# Side-chain edits in a minibinder against a YbjN domain-containing protein

The target is a YbjN domain-containing protein, or possibly one domain of it. Its binding site brings together two helical stretches and their flanking loops, mixing hydrophobic and charged side chains.

Target sequence: METFAEVRKHIMDLYELRIDEPFIISFEYPIADNDRRQSIFLAELETADGRRVLRVETPVAPLSDLDAEKCLRINLTQRVGYIAVGDLEGVPYIKMCENLPYAFVGEEELDYTIRNVATTADKMEQFLEPGEDIA

Starting minibinder, 72 residues: RKFDSAEEVKRWYKINSRLRDFLQDQLENLFLTEEERRQLEALVREFEKFEREYLAYRRSGGRLRHLFRKKR

The predicted pose of the binder on its target:
Amino acid sequence: METFAEVRKHIMDLYELRIDEPFIISFEYPIADNDRRQSIFLAELETADGRRVLRVETPVAPLSDLDAEKCLRINLTQRVGYIAVGDLEGVPYIKMCENLPYAFVGEEELDYTIRNVATTADKMEQFLEPGEDIA
Amino acid sequence: RKFDSAEEVKRWYKINSRLRDFLQDQLENLFLTEEERRQLEALVREFEKFEREYLAYRRSGGRLRHLFRKKR
């Protein structure tokens, strides 16, 4: 795919869009055979020299009191996607991101990237959700 | 590595014990190089060291104060 419009068309064949703007779309990725869904955002970004990049993002959890060094070290083990912190509605949030130069945006490569980012983010979110307090 | 209150260290322990559980899931489910495996295992051991200190603090009824900052 060479344009964001082509990316949008590909995504619309697979998912219902929630956000649908010229260079930003979002949709809900279904997690396995359950009712959980992971919000995925796709946006077109540009480098300083005019190269276009497809950004994939998904929120994970509030930053809270998480050990930030350990979060950064997790990035060294990931083949696809990286953890970063950004604001979500004014709250510092851990998100998973990936950047794809348009030269490498094929349908299969994008679908793989979305699945990997979505499933890893869902797993991390599931572990970070408050559970039963044993103490 | 030092905390201002019992509530702060409790929150830190709770959320980071969950992060440790995620690290264990990554060790179990990802294909890792030997170096990557050692790095994640070290992170788990580091948390487990803290966990032992925190649990000792709790068993003491809060008398062990080494986890907390001294007042200015």

The binder's first helix runs from target Asp65 and Leu66 across a hydrophobic patch that includes Ile74, Met124 and Phe127. Its connecting loop and second helix meet target Lys70, Arg73, Thr77 and Arg79. Throughout, residues numbered 46 or below belong to the binder, and those numbered 64 or above to the target.

All structures and changes in binding are computational predictions, not laboratory measurements. Each candidate is compared with its parent, the best design up to that point.

## Candidate 1: p.Glu36Trp

Once p.Glu36Trp is in the sequence, affinity is predicted to be lower. In the parent, Glu36 of the second helix rests against target Thr77 and forms a salt bridge with Arg79. Tryptophan is bulky and neutral, so the missing charge is a plausible cause, although the candidate cannot be placed reliably on the target. The starting design remains the parent.

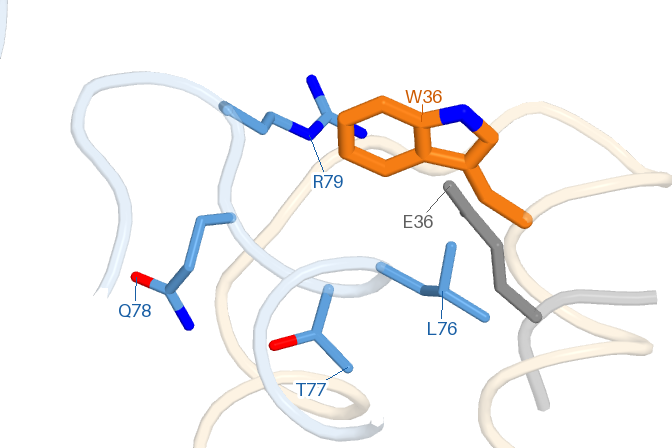
The p.Glu36Trp edit beside target Leu76, Thr77, Gln78 and Arg79, with the old side chain gray, the new one orange and target residues blue. Only one of the repeated predictions is pictured each time, with dashes for its possible hydrogen bonds; a bond that most other predictions lack is treated as absent in the text.

## Candidate 2: p.Arg11His/p.Phe22Leu/p.Leu43Gln

The binder is altered by p.Arg11His/p.Phe22Leu/p.Leu43Gln, and its modelled grip is greatly loosened. In the parent, Arg11 pairs with target Asp65, Phe22 sits among Ile74, Lys123, Met124 and Phe127, and Leu43 lies against Lys70 and Arg73. The edits give up a dependable positive charge, an aromatic ring and a nonpolar side chain. The resulting binding geometry is uncertain, and no single edit can be blamed. None is kept.

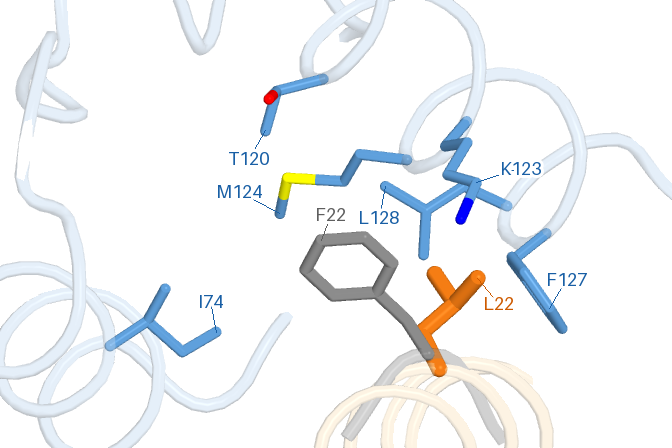
The p.Phe22Leu edit, overlaid on the parent's pose, among target Ile74, Lys123, Met124 and Phe127.

## Candidate 3: p.Glu36Asn

The p.Glu36Asn substitution sharply reduces predicted affinity and is discarded. Asparagine is shorter than glutamate and uncharged, so it cannot reproduce the salt bridge to target Arg79. This again suggests a role for the charge, but without a dependable structure it is unclear why asparagine costs more than tryptophan.

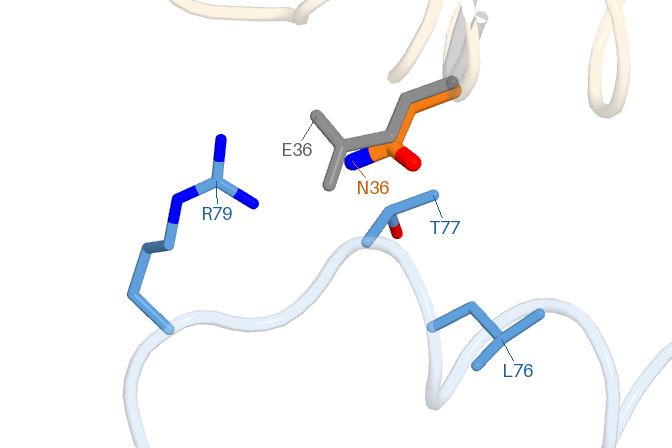
The p.Glu36Asn edit, overlaid on the parent's pose, near target Leu76, Thr77 and Arg79.

## Candidate 4: p.Glu46Asp

With p.Glu46Asp in place, affinity is expected to be higher. Either acid at this second-helix position lies against target Lys70 and forms a salt bridge with it, while sitting near the similarly charged Asp67. Elsewhere, binder Ile15 loses contact with target Leu128. The shorter side chain may hold its charge more favorably, but the contacts do not explain the gain. This candidate becomes the parent.

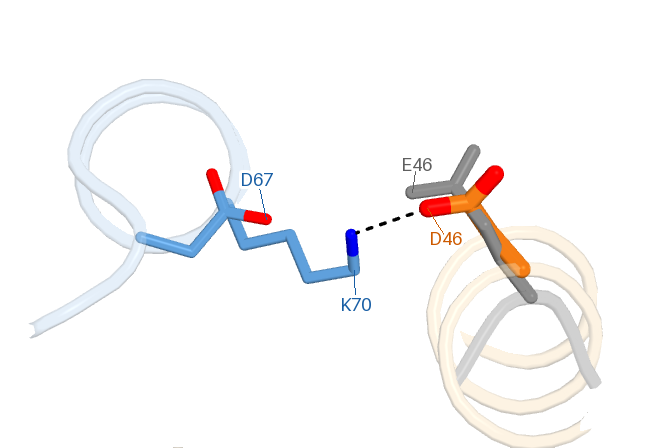
The p.Glu46Asp edit with target Asp67 and Lys70.

## Candidate 5: p.Gln39Glu

Altering the binder by p.Gln39Glu leaves its computed grip much as it was. Gln39, in the second helix, only grazes target Leu76, whereas glutamate forms a salt bridge with Arg73. Binder Lys14 also pairs with target Asp133. Surface ion pairs often do little more than repay the cost of displacing water, which may apply here. The edit is not retained.

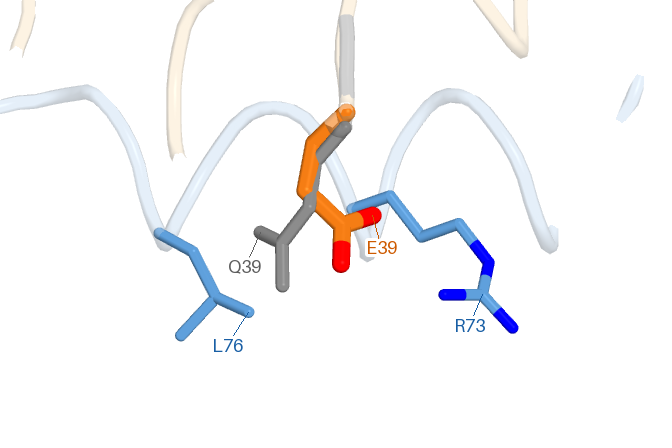
The p.Gln39Glu edit with target Arg73 and Leu76.

## Candidate 6: p.Ile15Met

The p.Ile15Met substitution enhances predicted affinity. Both side chains reach from the first helix to target Asp65 and Leu66, and the only other difference is that binder Leu19 ceases to touch Leu66. Flexible, unbranched methionine may fit this target loop better, though the contacts alone offer no explanation. Met15 joins Asp46 in the parent.

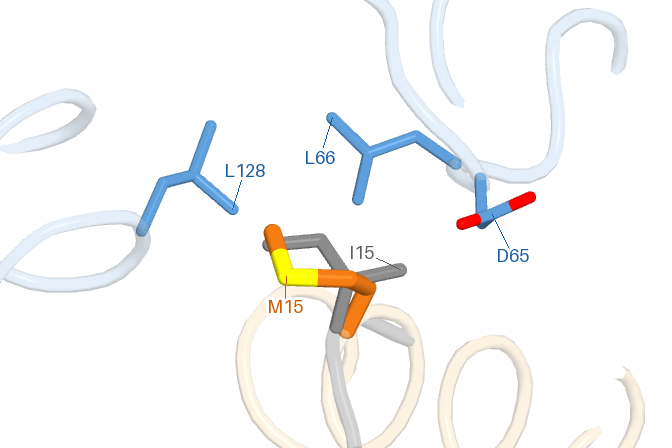
The p.Ile15Met edit near target Asp65, Leu66 and Leu128.

## Candidate 7: p.Phe31Tyr

Once p.Phe31Tyr is introduced, computed affinity is essentially unchanged. This loop residue hydrogen-bonds to target Arg79 through its backbone, and tyrosine preserves that bond, so the added hydroxyl probably has little to do. Binder Asn16 gains packing against target Asp67 without evident benefit. The parent keeps Phe31.

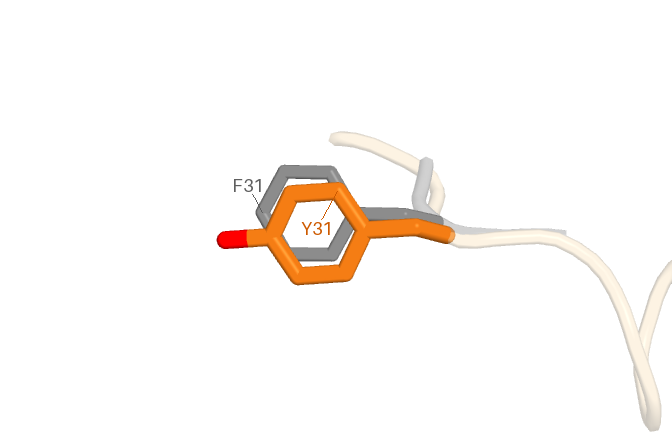
The p.Phe31Tyr edit, with no target residue near enough to be drawn.

## Candidate 8: p.Arg11His/p.Trp12His/p.Leu43Gln

The binder is altered by p.Arg11His/p.Trp12His/p.Leu43Gln. Its predicted grip is thereby loosened. His11 trades the salt bridge with target Asp65 for a hydrogen bond to Ser64. Where Trp12 covers target Asp65, Leu66 and Asp67, His12 touches only Asp65, to which it also hydrogen-bonds. Gln43 still meets Lys70 and Arg73.

Among other shifts, binder Arg1 pairs with target Asp65 and binder Leu40 leaves Thr77. Reduced coverage of the target loop may contribute, but the edits cannot be separated. All are dropped.

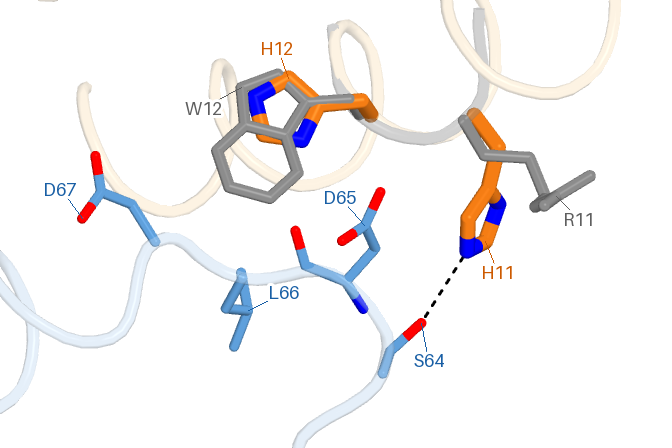
The p.Arg11His/p.Trp12His edits beside target Ser64, Asp65, Leu66 and Asp67.

## Candidate 9: p.Arg11Tyr/p.Leu40Ala/p.Leu43Ala

The p.Arg11Tyr/p.Leu40Ala/p.Leu43Ala combination reduces modelled affinity. Tyr11 lies against target Ser64 and Asp65 but forms no salt bridge, and binder Arg1 again pairs with Asp65. On the second helix, Ala40 scarcely reaches target Thr77, while Ala43 keeps Lys70 but loses Arg73. Binder Glu36 also slips off Thr77, and Met15 off Asp65. Thinner packing and the missing arginine are both possible causes. The parent stands.

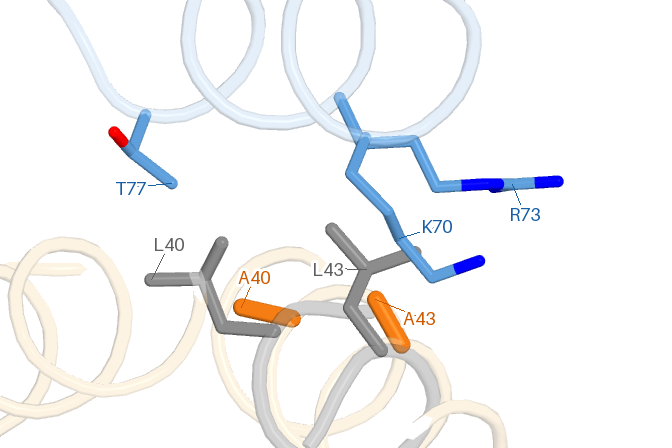
The p.Leu40Ala/p.Leu43Ala edits facing target Lys70, Arg73 and Thr77.

## Candidate 10: p.Asp46Thr

With p.Asp46Thr in the sequence, affinity is predicted to be far lower. Neutral threonine forfeits the salt bridge with target Lys70 and only brushes that residue. Contacts shift elsewhere too, with binder Leu32 and Glu36 both leaving target Thr77. Since glutamate and aspartate each pair with Lys70, negative charge appears important here. Asp46 stays.

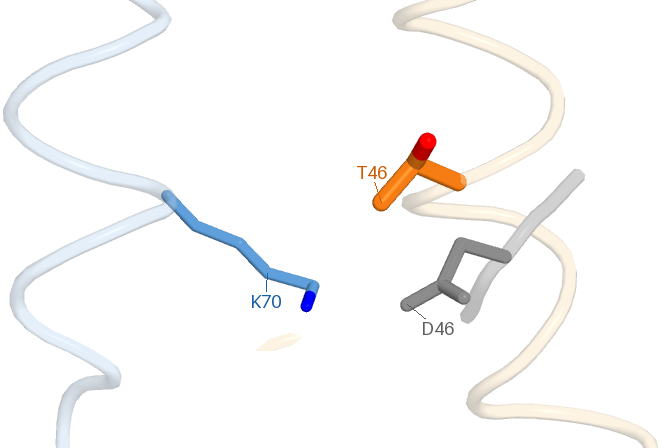
The p.Asp46Thr edit beside target Lys70.

## Candidate 11: p.Glu36Asp

Altering the binder by p.Glu36Asp loosens its computed grip. Aspartate retains both the packing against target Thr77 and the salt bridge with Arg79. However, binder Leu19 loses target Cys71, Phe22 loses Ile74, and Gln26 loses its hydrogen bond to Gln78. A shorter acid may keep its partner only by shifting the first helix. Together with the tryptophan and asparagine results, this suggests that both charge and reach matter. Glu36 is retained.

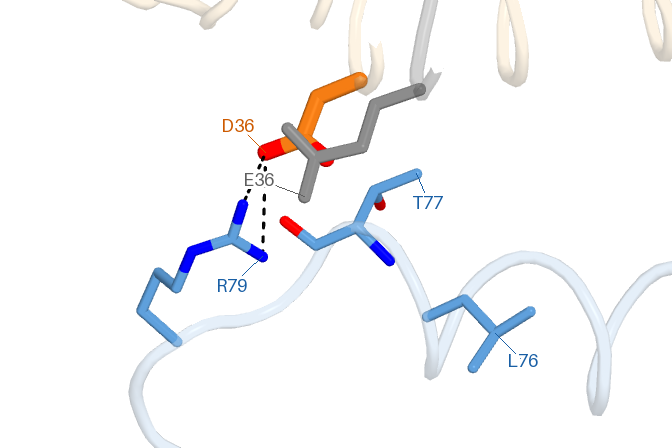
The p.Glu36Asp edit with target Leu76, Thr77 and Arg79.

## Candidate 12: p.Leu23Ala/p.Asp25Trp/p.Leu43Val

The p.Leu23Ala/p.Asp25Trp/p.Leu43Val combination enhances predicted affinity. On the first helix, Trp25 gives up aspartate's salt bridge with target Lys123 but still lies against Lys123 and Phe127. Although smaller than leucine, Ala23 still touches target Ile74, and Val43 still meets Lys70 and Arg73.

Binder Leu19 gains contacts with target Lys70, Ile74 and Leu128, Asp46 escapes the nearby charge of Asp67, and Gln26 loses its bond to Gln78. An indole ring may suit the phenyl ring and lysine's hydrocarbon stem, or the smaller residues may permit a closer approach. Credit belongs to the set, which is carried forward whole.

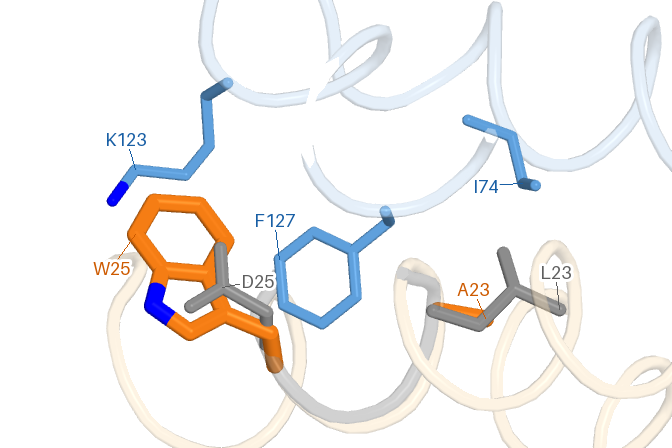
The p.Leu23Ala/p.Asp25Trp edits near target Ile74, Lys123 and Phe127.

## Candidate 13: p.Lys14Arg

Once p.Lys14Arg is made, affinity is expected to stay about the same. Both side chains are positive, and both make only glancing contact from the first helix to target Asp133. The position seems too peripheral for so conservative an exchange to matter, and Lys14 remains.

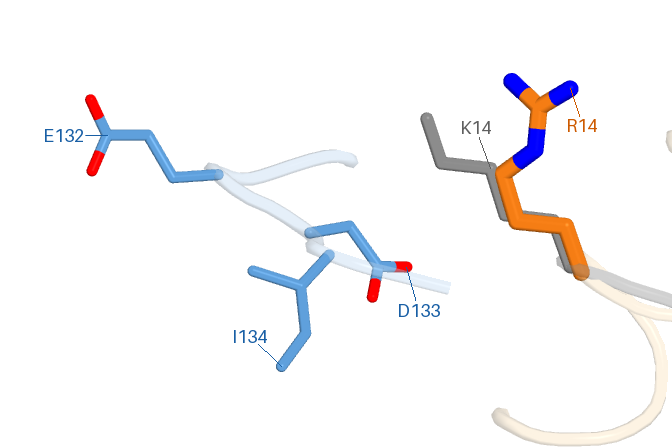
The p.Lys14Arg edit near target Glu132, Asp133 and Ile134.

## Candidate 14: p.Ala42Ile

The binder is altered by p.Ala42Ile, and its modelled grip is tightened. Ala42, in the second helix, makes no consistent contact, whereas isoleucine reaches target Arg73, plausibly covering the nonpolar part of its side chain. This apparently outweighs binder Leu19 losing target Leu128 and binder Asp46 approaching the negative charge of Glu69. The candidate becomes the parent.

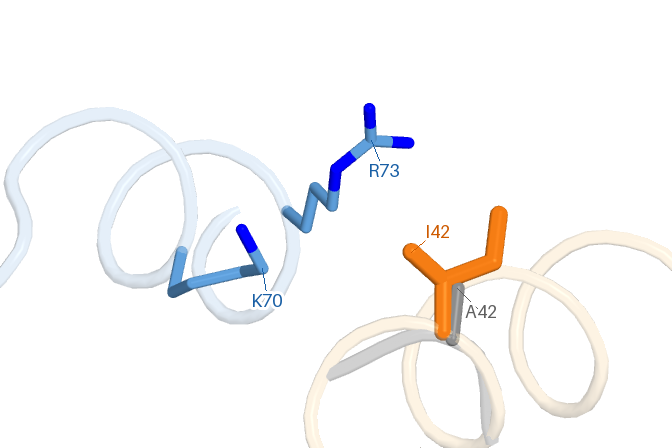
The p.Ala42Ile edit with target Lys70 and Arg73.

## Candidate 15: p.Trp12Asp/p.Asn16His/p.Phe22Ala

The p.Trp12Asp/p.Asn16His/p.Phe22Ala combination greatly reduces computed affinity. Unlike tryptophan, Asp12 makes no lasting contact with the acidic target loop, which may repel it. His16 touches target Asp67 but lacks asparagine's hydrogen bonds to the backbone of Asp65 and Asp67. Ala22 keeps only Phe127 from phenylalanine's partners, and binder Arg11 loses its salt bridge with Asp65. With losses all along the first helix, each edit's share is unknown. None is adopted.

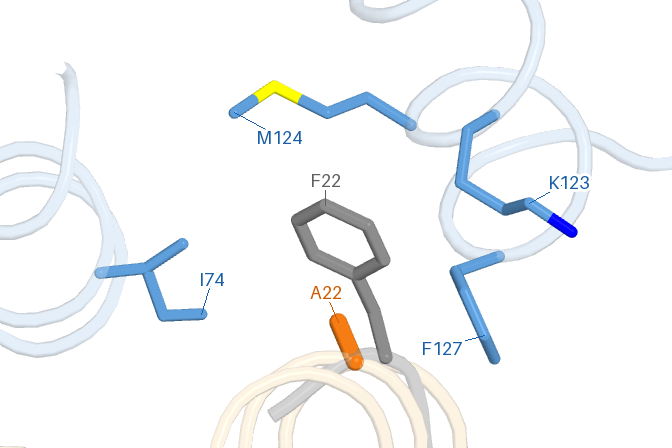
The p.Phe22Ala edit among target Ile74, Lys123, Met124 and Phe127.

## Candidate 16: p.Arg18Lys

The p.Arg18Lys substitution is roughly neutral for predicted affinity. Arg18, in the first helix, rests against target Leu128 and Pro130. Lysine keeps Leu128 and exchanges the Pro130 contact for a hydrogen bond to the backbone of Glu129, apparently an even trade. The parent is unchanged.

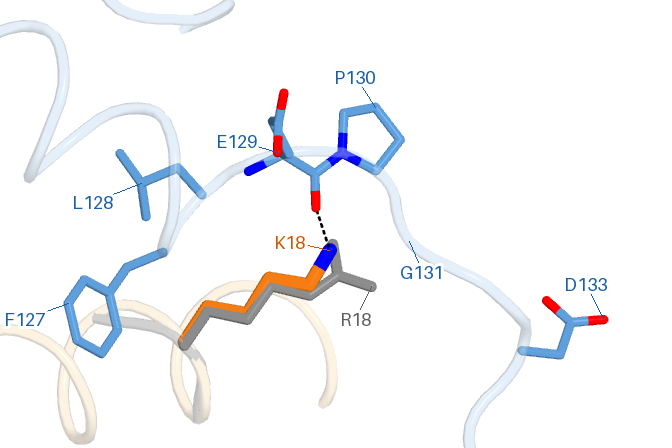
The p.Arg18Lys edit beside target Phe127, Leu128, Glu129 and Pro130.

## The combined edits

The best design overall is candidate 14, which carries p.Ile15Met/p.Leu23Ala/p.Asp25Trp/p.Ala42Ile/p.Leu43Val/p.Glu46Asp. It is predicted to bind far better than the starting design, and its interface is modelled with confidence.

Final sequence: RKFDSAEEVKRWYKMNSRLRDFAQWQLENLFLTEEERRQLEIVVRDFEKFEREYLAYRRSGGRLRHLFRKKR

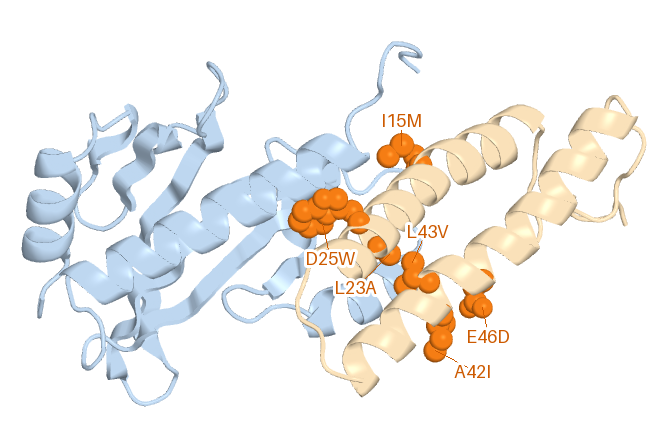
The whole final complex, with the target pale blue, the binder pale orange and side chains that differ from the start as orange spheres.

## What this target wants from a binder

On the binder's first helix, the predictions favor Arg11 paired with target Asp65, Trp12 and Met15 covering the loop around Leu66, and Asn16 bonding to that loop's backbone. Leu19, Phe22, Ala23 and Trp25 present a nonpolar face to the region spanning target Ile74 and Phe127. Of these, only Met15 is tested alone, so support for the rest comes from contacts or grouped edits.

On the second helix, the predictions favor acids of particular lengths: glutamate at 36 for target Arg79 and aspartate at 46 for target Lys70. Between them, nonpolar side chains cover target Lys70, Arg73 and Thr77, with direct support for Ile42 and indirect support for Leu40 and Val43.

The predictions argue against neutralizing either acid or shortening Glu36, and against combinations that remove Arg11, Trp12 or Phe22. An extra salt bridge from position 39, or a conservative exchange at 14, 18 or 31, is expected to gain little.